Our target was an AraC-type DNA-binding protein from Gammaproteobacteria, with this sequence: MMFNEVLQGSAIYQAQDPQVISDYVNKHIGTHRISVKGECDQKASIWHRNLSDVALSRITYGGNVRVQSADLEDIYHLQIVTNGVCDWSLADKDLRVRAGEVLLLNPNDRVDLNYSADCEKVIVKIPKSVMISALAEKVAYLPKDGVKFDHAVRKTSDHRSLIHLLELIFMEAEAAQSDFSQLAPYSSLLAVKLLDCFSNNIQIPAEEQAPHCFSAIDSYIADHIKDDLSVDDLASLSRVSQRTLYNIFARHKSVTPMHYIKQQKLMHVHKMLQDGEGGCRNVTEVALDFGFMHLGRFSSEYRKMFGELPSETLKKRGH

Our starting point was a minibinder of 65 residues: PDEFETYYEFYRRYRKLFRRLMRLLDTGGESSLRRIRKELRELLEFYRSFREFQRRFFFRFFFRR

Predicted starting complex, target first:
Amino acid sequence: MMFNEVLQGSAIYQAQDPQVISDYVNKHIGTHRISVKGECDQKASIWHRNLSDVALSRITYGGNVRVQSADLEDIYHLQIVTNGVCDWSLADKDLRVRAGEVLLLNPNDRVDLNYSADCEKVIVKIPKSVMISALAEKVAYLPKDGVKFDHAVRKTSDHRSLIHLLELIFMEAEAAQSDFSQLAPYSSLLAVKLLDCFSNNIQIPAEEQAPHCFSAIDSYIADHIKDDLSVDDLASLSRVSQRTLYNIFARHKSVTPMHYIKQQKLMHVHKMLQDGEGGCRNVTEVALDFGFMHLGRFSSEYRKMFGELPSETLKKRGH
Amino acid sequence: PDEFETYYEFYRRYRKLFRRLMRLLDTGGESSLRRIRKELRELLEFYRSFREFQRRFFFRFFFRR
């Protein structure tokens, strides 16, 4: 109900031929094709605004229109009908979305919709990257193809927290802002809420389970333990940004990625000093082999972790 | 060691604000919109500080290698 008044200051075209609105959508919002059915005096309108990484649109065609799109690419669409009816066709089923209802579409979904003559709706576009970042903070694994939501029509009245958040997003989108990157928490909040509200393909592991991506990270660190490992290497392995990787480690390991690498190196040094593996001569040689350039700092950090100096560990060898 | 502890404290504080706002959104009625806006402003202001710290933290890390 409230969504039929959003974006009032963000009109792009009002009361224009449907093709004008379609051309704008093709150029700025998403590739599609329209087919106008019936009367030639249809008056279409579109409002559009960005907030951070998400895009917000309000649209009406003023008459019966079929909308077809081959591929949503790397974009999720949250579609809220505010007036009239929108009939959505899938390959093997049909869905009717009425005023006060919402449908969430996945990347690469084929869109085939029919607008009723009085249909008006709001569309929120969420990039796949935003959803991946939210998922990476919430669960243990990142599926290769990303999050996939079940296609189900929901009532806005059953999802009050999502609706409240969207209202805040729409109000903020029309406020004067000079730096949209400061508003990234809005995108994150929305993504987390969508994961909570819509059934999807993500299994949520028990909190005590190691995340699936850490198994790959641990293996990679072990294989390259004497190399100069970087945060970029781990981020690439995990298919996330450095910032997302830091947040994953903060949440699940309570340390930064680089500190985790250091911990792993110290554990390997400790085992090497305990075991007396062939050729182990002295603490300095071992520390340098693992890339520790400041022996005093290395020894201090080693003692913090193991409660003894590296030289003391070496002296205990032979028990 | 101090650097990663500071990063961790920023992240924990951000997560606390984030979760508190999520709970307020879930339980709040119309009378809670002012409080929701206040909590959201706190989250956004803290995020700005966290982002600035991240930028400086990554810069120091790059030049310490």
């Amino acid at each position: 109900m409230m969504f039929n008044e959003v974006l009032q200051g963000s009109a792009i075209y009002q009361a224009q031929d449907p093709q004008v609105i379609s051309d704008y959508v093709n150029k700025h919002i998403g590739t599609h094709r329209i087919s106008v059915k019936g009367e030639c005096d249809q008056k279409a309108s579109i409002w559009h605004r960005n907030l951070s990484d998400v895009a917000l649109s309000r649209i009406t065609y003023g008459g019966n229109v079929r909308v077809q799109s081959a591929d949503l690419e790397d974009i999720y669409h949250l579609q809220i009908v505010t007036n009239g009816v929108c009939d959505w066709s899938l390959a093997d089923k049909d869905l009717r979305v009425r005023a006060g209802e919402v449908l969430l579409l996945n990347p690469n979904d084929r869109v085939d919709l029919n607008y009723s003559a009085d249909c008006e709706k709001v569309i929120v576009k969420i990039p796949k990257s935003v959803m991946i970042s939210a998922l990476a903070e919430k669960v243990a694994y990142l599926p290769k193809d990303g999050v996939k939501f079940d296609h189900a029509v929901r009532k806005t009245s059953d999802h009050r927290s999502l609706i409240h958040l969207l209202e805040l997003i729409f109000m903020e989108a029309e406020a004067a802002q000079s730096d949209f990157s400061q508003l990234a928490p809005y995108s994150s909040l929305l993504a987390v809420k969508l994961l909570d509200c819509f059934s999807n393909n993500i299994q949520i592991p028990a909190e005590e389970q190691a995340p699936h991506c850490f198994s790959a990270i641990d293996s990679y660190i072990a294989d390259h333990i004497k190399d100069d490992l970087s945060v970029d290497d781990l981020a690439s392995l995990s298919r996330v940004s450095q910032r997302t990787l830091y947040n994953i480690f903060a949440r699940h390991k309570s340390v930064t990625p680089m500190h985790y690498i250091k911990q792993q190196k110290l554990m390997h040094v400790h085992k090497m000093l305990q075991d007396g593996e062939g050729g182990c001569r002295n603490v300095t040689e071992v520390a340098l082999d693992f890339g520790f350039m400041h022996l005093g700092r290395f020894s201090s950090e080693y003692r913090k972790m193991f409660g003894e100096l590296p030289s003391e560990t070496l002296k205990k060898r032979g028990h | 060691p101090d650097e990663f502890e500071t990063y961790y404290e920023f992240y924990r504080r951000y997560r606390k604000l984030f979760r508190r706002l999520m709970r307020l959104l879930d339980t709040g009625g119309e009378s809670s919109l002012r409080r929701i806006r206040k909590e959201l402003r706190e989250l956004l202001e803290f995020y700005r500080s966290f982002r600035e710290f991240q930028r400086r933290f990554f810069f120091r890390f790059f030049f310490r290698r």

The binder laid two helices across a mostly helical site. On one side, the target offered a hydrophobic surface around L165, L168, P185, Y186, L189 and V192, edged by S181, Q182 and K193. On the other, it offered Y246, A250 and a loop from S254 to T256, alongside the positively charged R243 and R251. Every residue I mention with a number above 65 belongs to the target.

All the structures and changes in binding came from a model's predictions, and none was measured.

We began with R51L, in the binder's second helix. Its predicted consequence was strengthened binding. The arginine had rested against the target's S181, with its charge close to R243. Leucine kept the S181 contact and added Q182, while the binder's F4 lost touch with H259. Relief of charge repulsion, together with the new packing, probably helped. This became the working design.

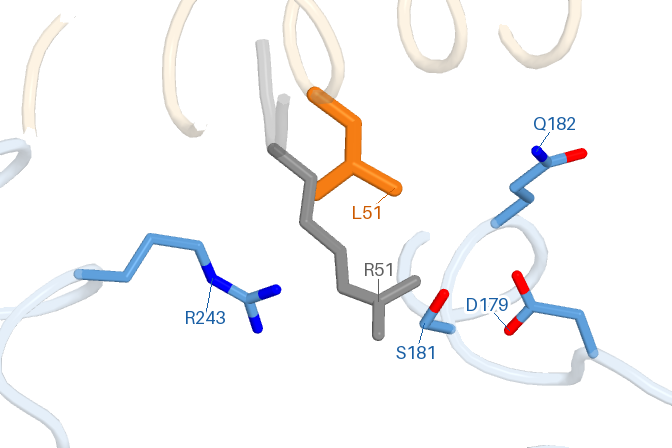
R51L, with the old side chain in gray, the new one in orange, and the target's D179, S181, Q182 and R243 in blue. In every panel, a dashed line is a polar contact in that particular model; some don't hold up in repeat predictions, and the text doesn't count them.

Introduced at the same position, L51T gave a predicted affinity that was severely compromised. Leucine had lain against the target's S181 and Q182, but with threonine the binder could not be placed reliably. Being uncharged was evidently not enough here. Threonine is shorter, more polar and less comfortable in a helix, and any of those differences may have mattered.

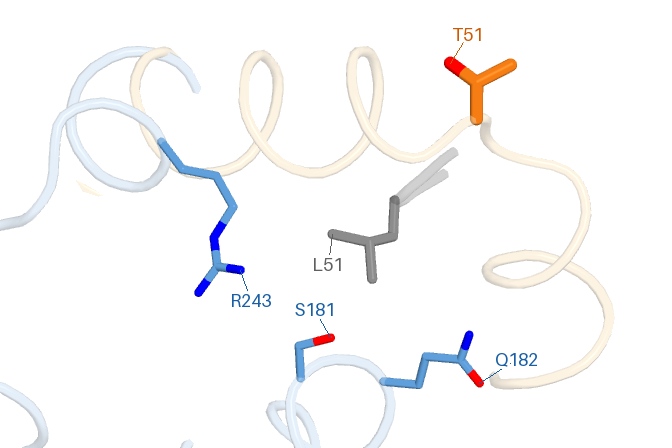
L51T, laid onto the earlier pose beside the target's S181, Q182 and R243.

The R15E variant was set against the working design, and its computed binding was far inferior. R15, in the first helix, had sat near the target's R251. Glutamate removed that pairing of like charges and formed a salt bridge with K138, but the binder's F18 traded its contact with V192 for one with K138. The new bridge may have come at the expense of more valuable hydrophobic packing.

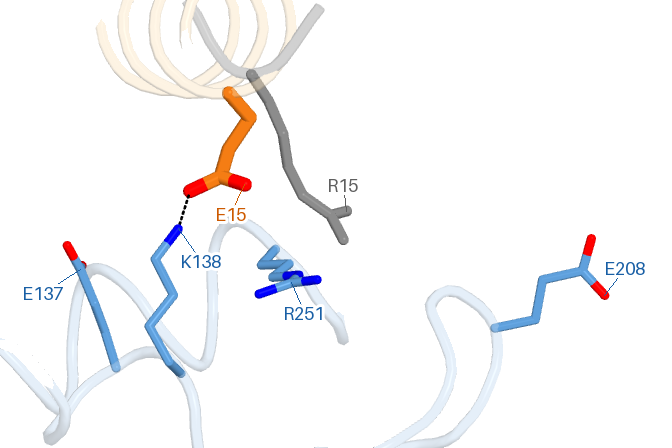
R15E among the target's E137, K138, E208 and R251.

For binding to the target, R19K/R37V was predicted to be strongly unfavorable. The binder's R19 had been near R251, and its R37 had only grazed L168 and M171. The variant had no dependable placement, and those marginal contacts do not explain so large a loss.

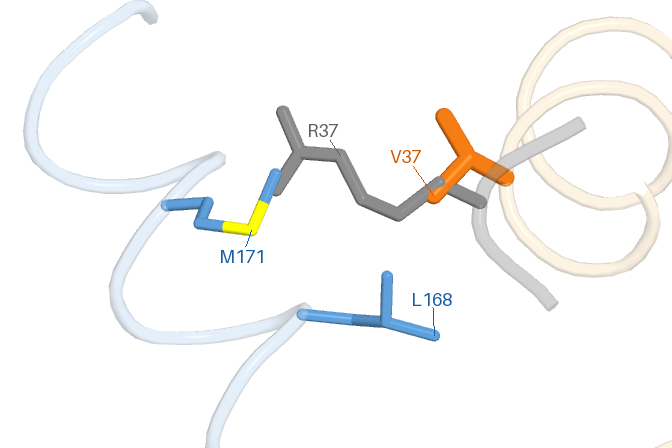
R37V beside the target's L168 and M171.

Y7M/F57L rendered the binder less potent at binding the target, according to the model. Both original rings had leaned on the target's Y246, and Y7 had also hydrogen-bonded to N247. Neither replacement held a consistent contact. The binder shifted, and its F4, Y8 and Y11 lost their packing against T256, A250 and N247, respectively. The aromatic cluster around Y246 seemed to help hold this end in register.

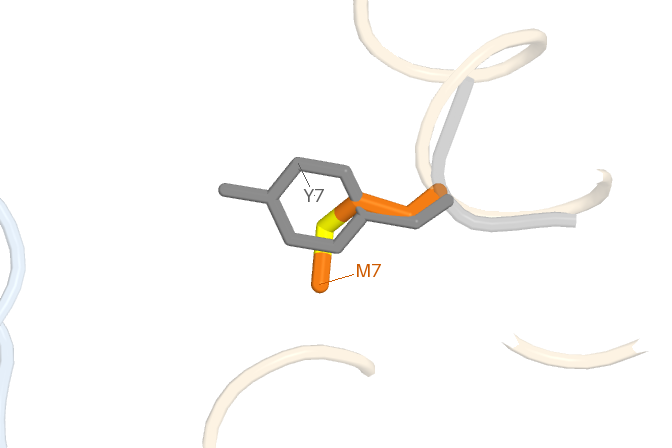
Y7M, with the old binder laid onto the new pose and no target residue near enough to draw.

The computed consequence of Y11W/F62Y was weakened binding. Tryptophan kept the tyrosine's contacts with the target's N247 and A250 but lost R251. At binder position 62, packing against Q242 gave way to a light brush with Q242 and D232. Although contacts with T256 and H259 appeared elsewhere, Y7 lost its hydrogen bond to N247 and Q54 its packing against R243. The larger ring may have unsettled its neighbors, but neither mutation was tested alone.

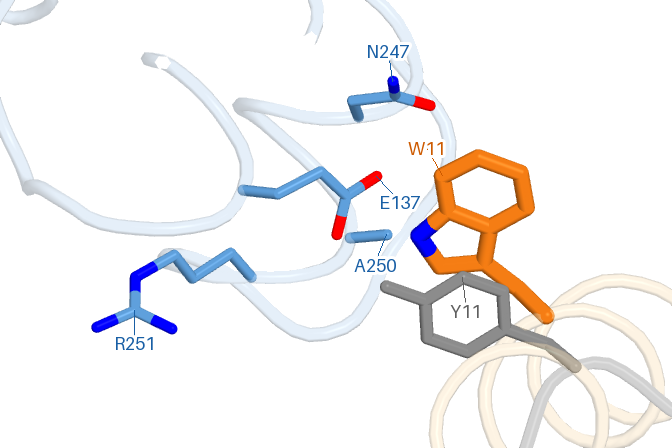
Y11W with the target's E137, N247, A250 and R251.

Introduced into the binder, L21I/L25Q gave a modelled affinity that was much reduced. The two leucines had met the target's L189 and L165, respectively, and without them no trustworthy arrangement emerged. Glutamine would put a polar amide against a hydrophobic partner, while isoleucine branches closer to the backbone. Either could have spoiled the fit.

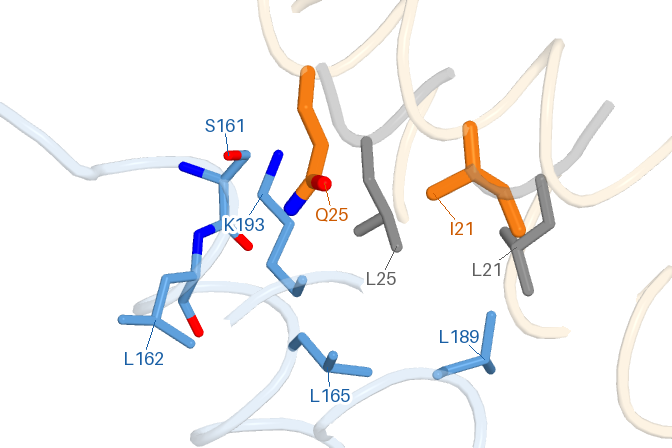
L21I/L25Q, laid onto the earlier pose near the target's S161, L162, L165, L189 and K193.

When F4Q/L25M was compared with the working design, its predicted binding was greatly inferior. F4 had rested on the target's T256 and L25 on L165, and the new complex was too uncertain to read. Losing the ring beside the target's loop is one plausible cause, and exchanging leucine for a more flexible methionine is another.

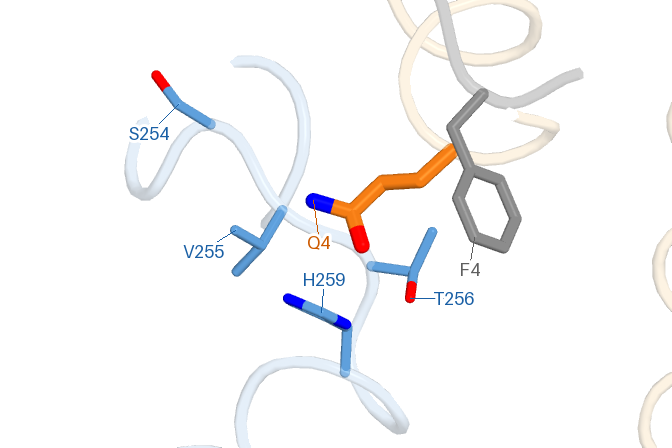
F4Q beside the target's S254, V255, T256 and H259.

The pairing of F18V/F58Y with the target was computed to be highly unfavorable. F18 had spread across the target's S188, L189 and V192, while F58 had lain against R243 and Y246. The model found no convincing way to seat this design. Valine was probably too small to cover the same surface, though the added hydroxyl at position 58 could also have interfered.

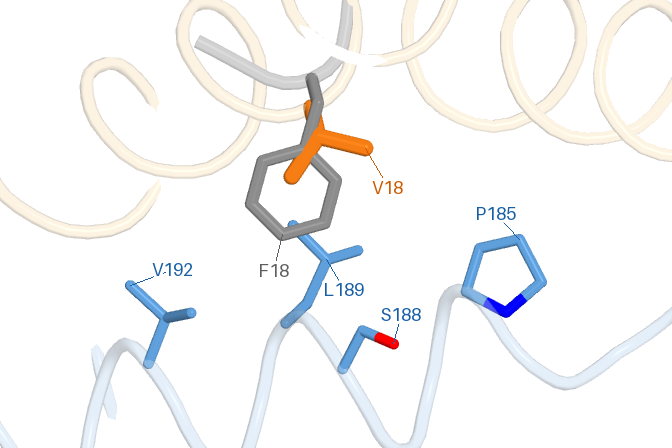
F18V, laid onto the earlier pose against the target's P185, S188, L189 and V192.

M22L/F62Y rendered the binder more potent in its predicted binding. Leucine touched the same target residues as methionine had: L189, V192 and K193. Tyrosine kept the packing against Q242 and added a hydrogen bond to it. That bond may have helped, as may a less flexible side chain at position 22. Notice that F62Y had made no such bond alongside Y11W. Both mutations joined R51L in the working design.

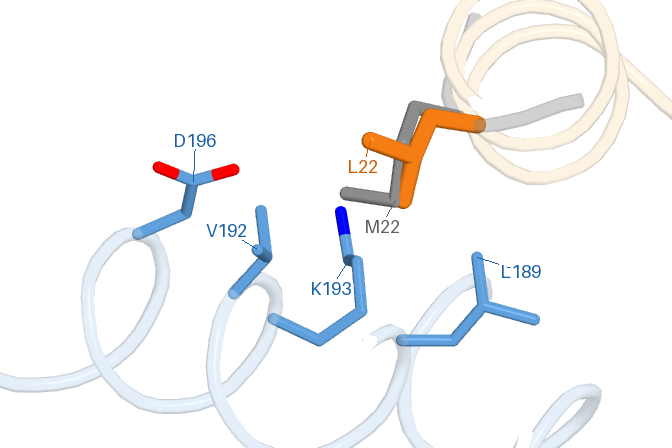
M22L with the target's L189, V192, K193 and D196.

The expected consequence of L43K/F58W was weaker binding. L43 had sat against the target's P185, whereas lysine found no lasting partner. Tryptophan retained the phenylalanine's contacts with Q242, R243 and Y246. Elsewhere, the binder's R37 gained a salt bridge with E172 and L40 moved from L168 to P185, while Y11 lost R251 and L22 lost K193. A charged side chain was plausibly a poor match for the nonpolar proline ring.

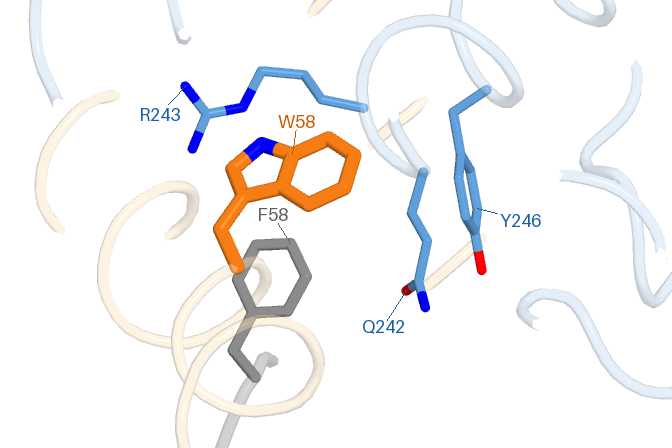
F58W near the target's Q242, R243 and Y246, with the old binder laid onto the new pose.

Placed in the working design, F4W/R15N gave a predicted affinity that was compromised. Tryptophan kept the target's T256 and also reached V255. Asparagine removed the positive charge near R251 but made no regular contact of its own. Meanwhile, the binder's Y11 gained a hydrogen bond to E137, and F18 picked up K138, as it had with R15E. That recurrence hinted that R15 influenced how the first helix sat, although the contacts alone did not explain the loss.

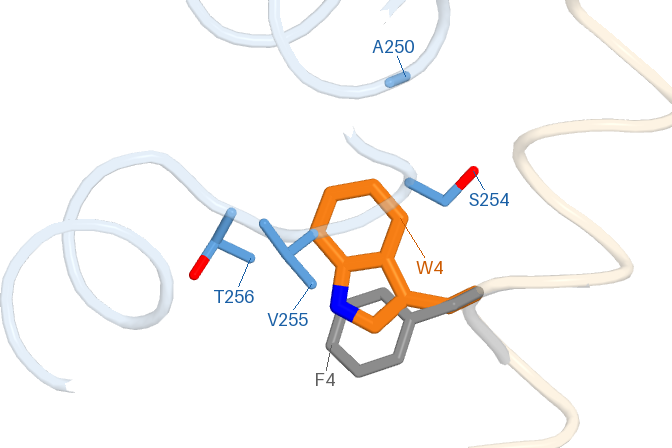
F4W near the target's A250, S254, V255 and T256, with the old binder laid onto the new pose.

Set against the working design, L43A/Y62F was far inferior in modelled binding. Alanine failed to keep the leucine's contact with the target's P185. Phenylalanine gave up Q242, hydrogen bond included, and settled against Y246. Other contacts rearranged too: the binder's Y14 left P185 and R48 lost a hydrogen bond to Q182, while Y11 and F18 again engaged E137 and K138. Both replacements of L43 had now accompanied losses, suggesting that covering P185 mattered, though each came with a second mutation.

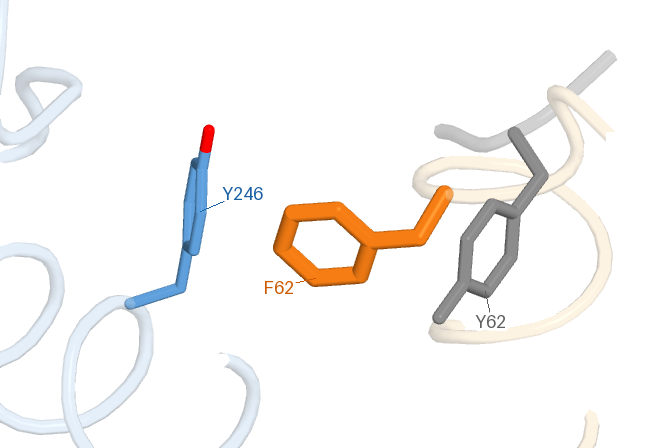
Y62F beside the target's Y246, with the old binder laid onto the new pose.

Y11N/Q54E had essentially no predicted effect on binding to the target. Asparagine replaced the tyrosine's packing across N247, A250 and R251 with a hydrogen bond to N247. Glutamate stayed against R243 and turned a hydrogen bond into a salt bridge. The binder's Y8, L40 and F58 lost contact with A250, L168 and Q242, respectively. Polar gains may have offset packing losses, and the mutations were not kept.

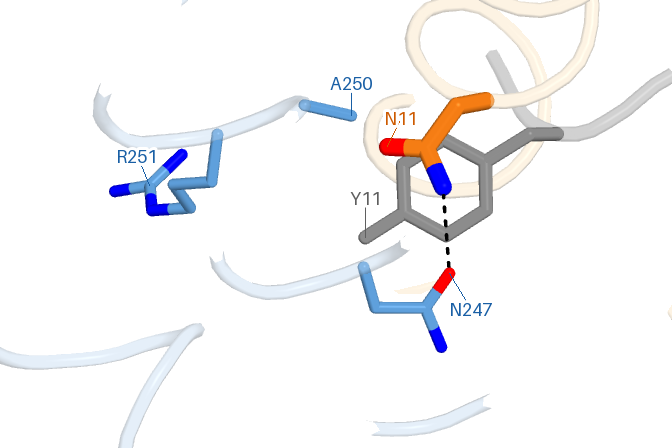
Y11N with the target's N247, A250 and R251.

F4W/L40M made the binder more potent at binding the target, as computed. Where phenylalanine had touched only T256, tryptophan now nestled among Y246, A250, S254, V255 and T256, and hydrogen-bonded to the backbone of S254. Methionine kept the leucine's contact with Y186 and exchanged L168 for L189, which the binder's L21 no longer touched. The broad indole ring, with its NH donor, offers an attractive explanation. Yet it had not seated this way alongside R15N, so the credit belongs to the pair. Both entered the working design.

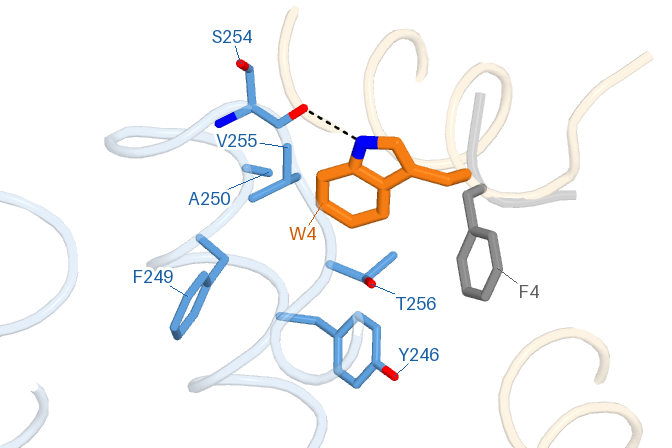
F4W among the target's Y246, F249, A250, S254, V255 and T256.

The modelled consequence of F50W/F63N was roughly preserved binding. Either ring at binder position 50 only skimmed the target's N247, and position 63 had no stable partner before or after. Y8 gained a hydrogen bond to S254, while L33 lost contact with H164. The mutated positions appeared peripheral, and the working design stayed as it was.

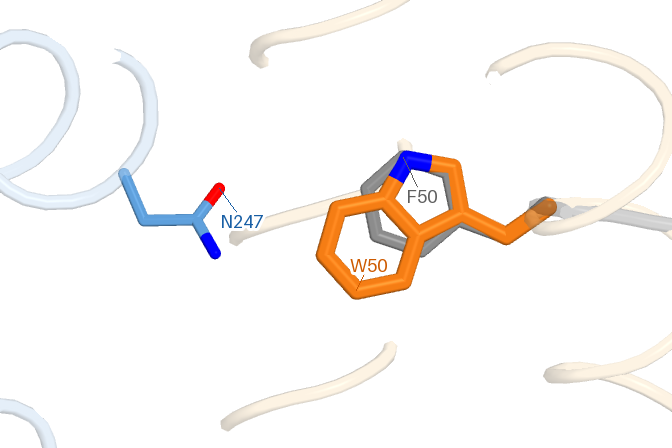
F50W beside the target's N247.

Introduced into the binder, R48L gave a predicted affinity that was essentially conserved. Leucine lay against the target's Q182 just as arginine had, suggesting that a hydrocarbon surface sufficed there without the charge. This mutation was not carried forward.

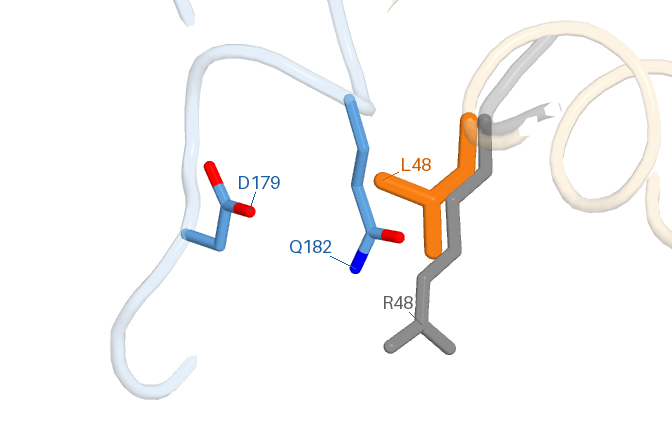
R48L near the target's D179 and Q182.

The best design overall therefore carried F4W/M22L/L40M/R51L/F62Y. It was predicted to bind far better than the starting design, with a confidently modelled interface.

Here is its sequence: PDEWETYYEFYRRYRKLFRRLLRLLDTGGESSLRRIRKEMRELLEFYRSFLEFQRRFFFRFYFRR

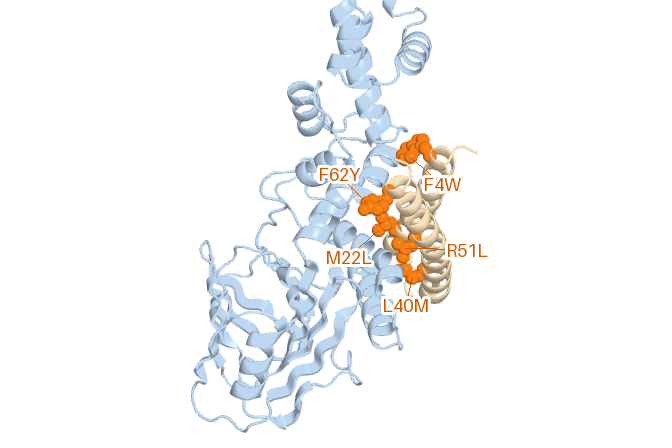
The whole final complex, with the target in pale blue, the binder in pale orange, and the side chains that differ from the start as orange spheres.

So what did this target want from a binder? On its hydrophobic surface, the predictions favored substantial nonpolar side chains: the binder's F18 and L22 over L189 and V192, L25 against L165, and M40, L43, L44 and Y47 around P185 and Y186. The clearest single result was at binder position 51, where leucine suited the edge formed by S181 and Q182 better than arginine or threonine did.

Around the target's Y246 and the nearby loop, the predictions favored aromatic rings: the binder's Y7, F57 and F58, and a W4 able to reach the backbone of S254. Y62 arrived in a favorable pair, but its bond to Q242 was not among the final contacts, so its role was less certain. Binder positions 48, 50 and 63 tolerated the changes tried, as did 11 and 54 when changed together.

The predictions argued against shrinking the interface rings or putting small or polar residues in place of the leucines on the hydrophobic surface, although much of that evidence came from paired mutations. They also favored keeping the binder's R15 despite its positive neighbor on the target. A new salt bridge or the removal of a like charge had to be judged together with the packing around it.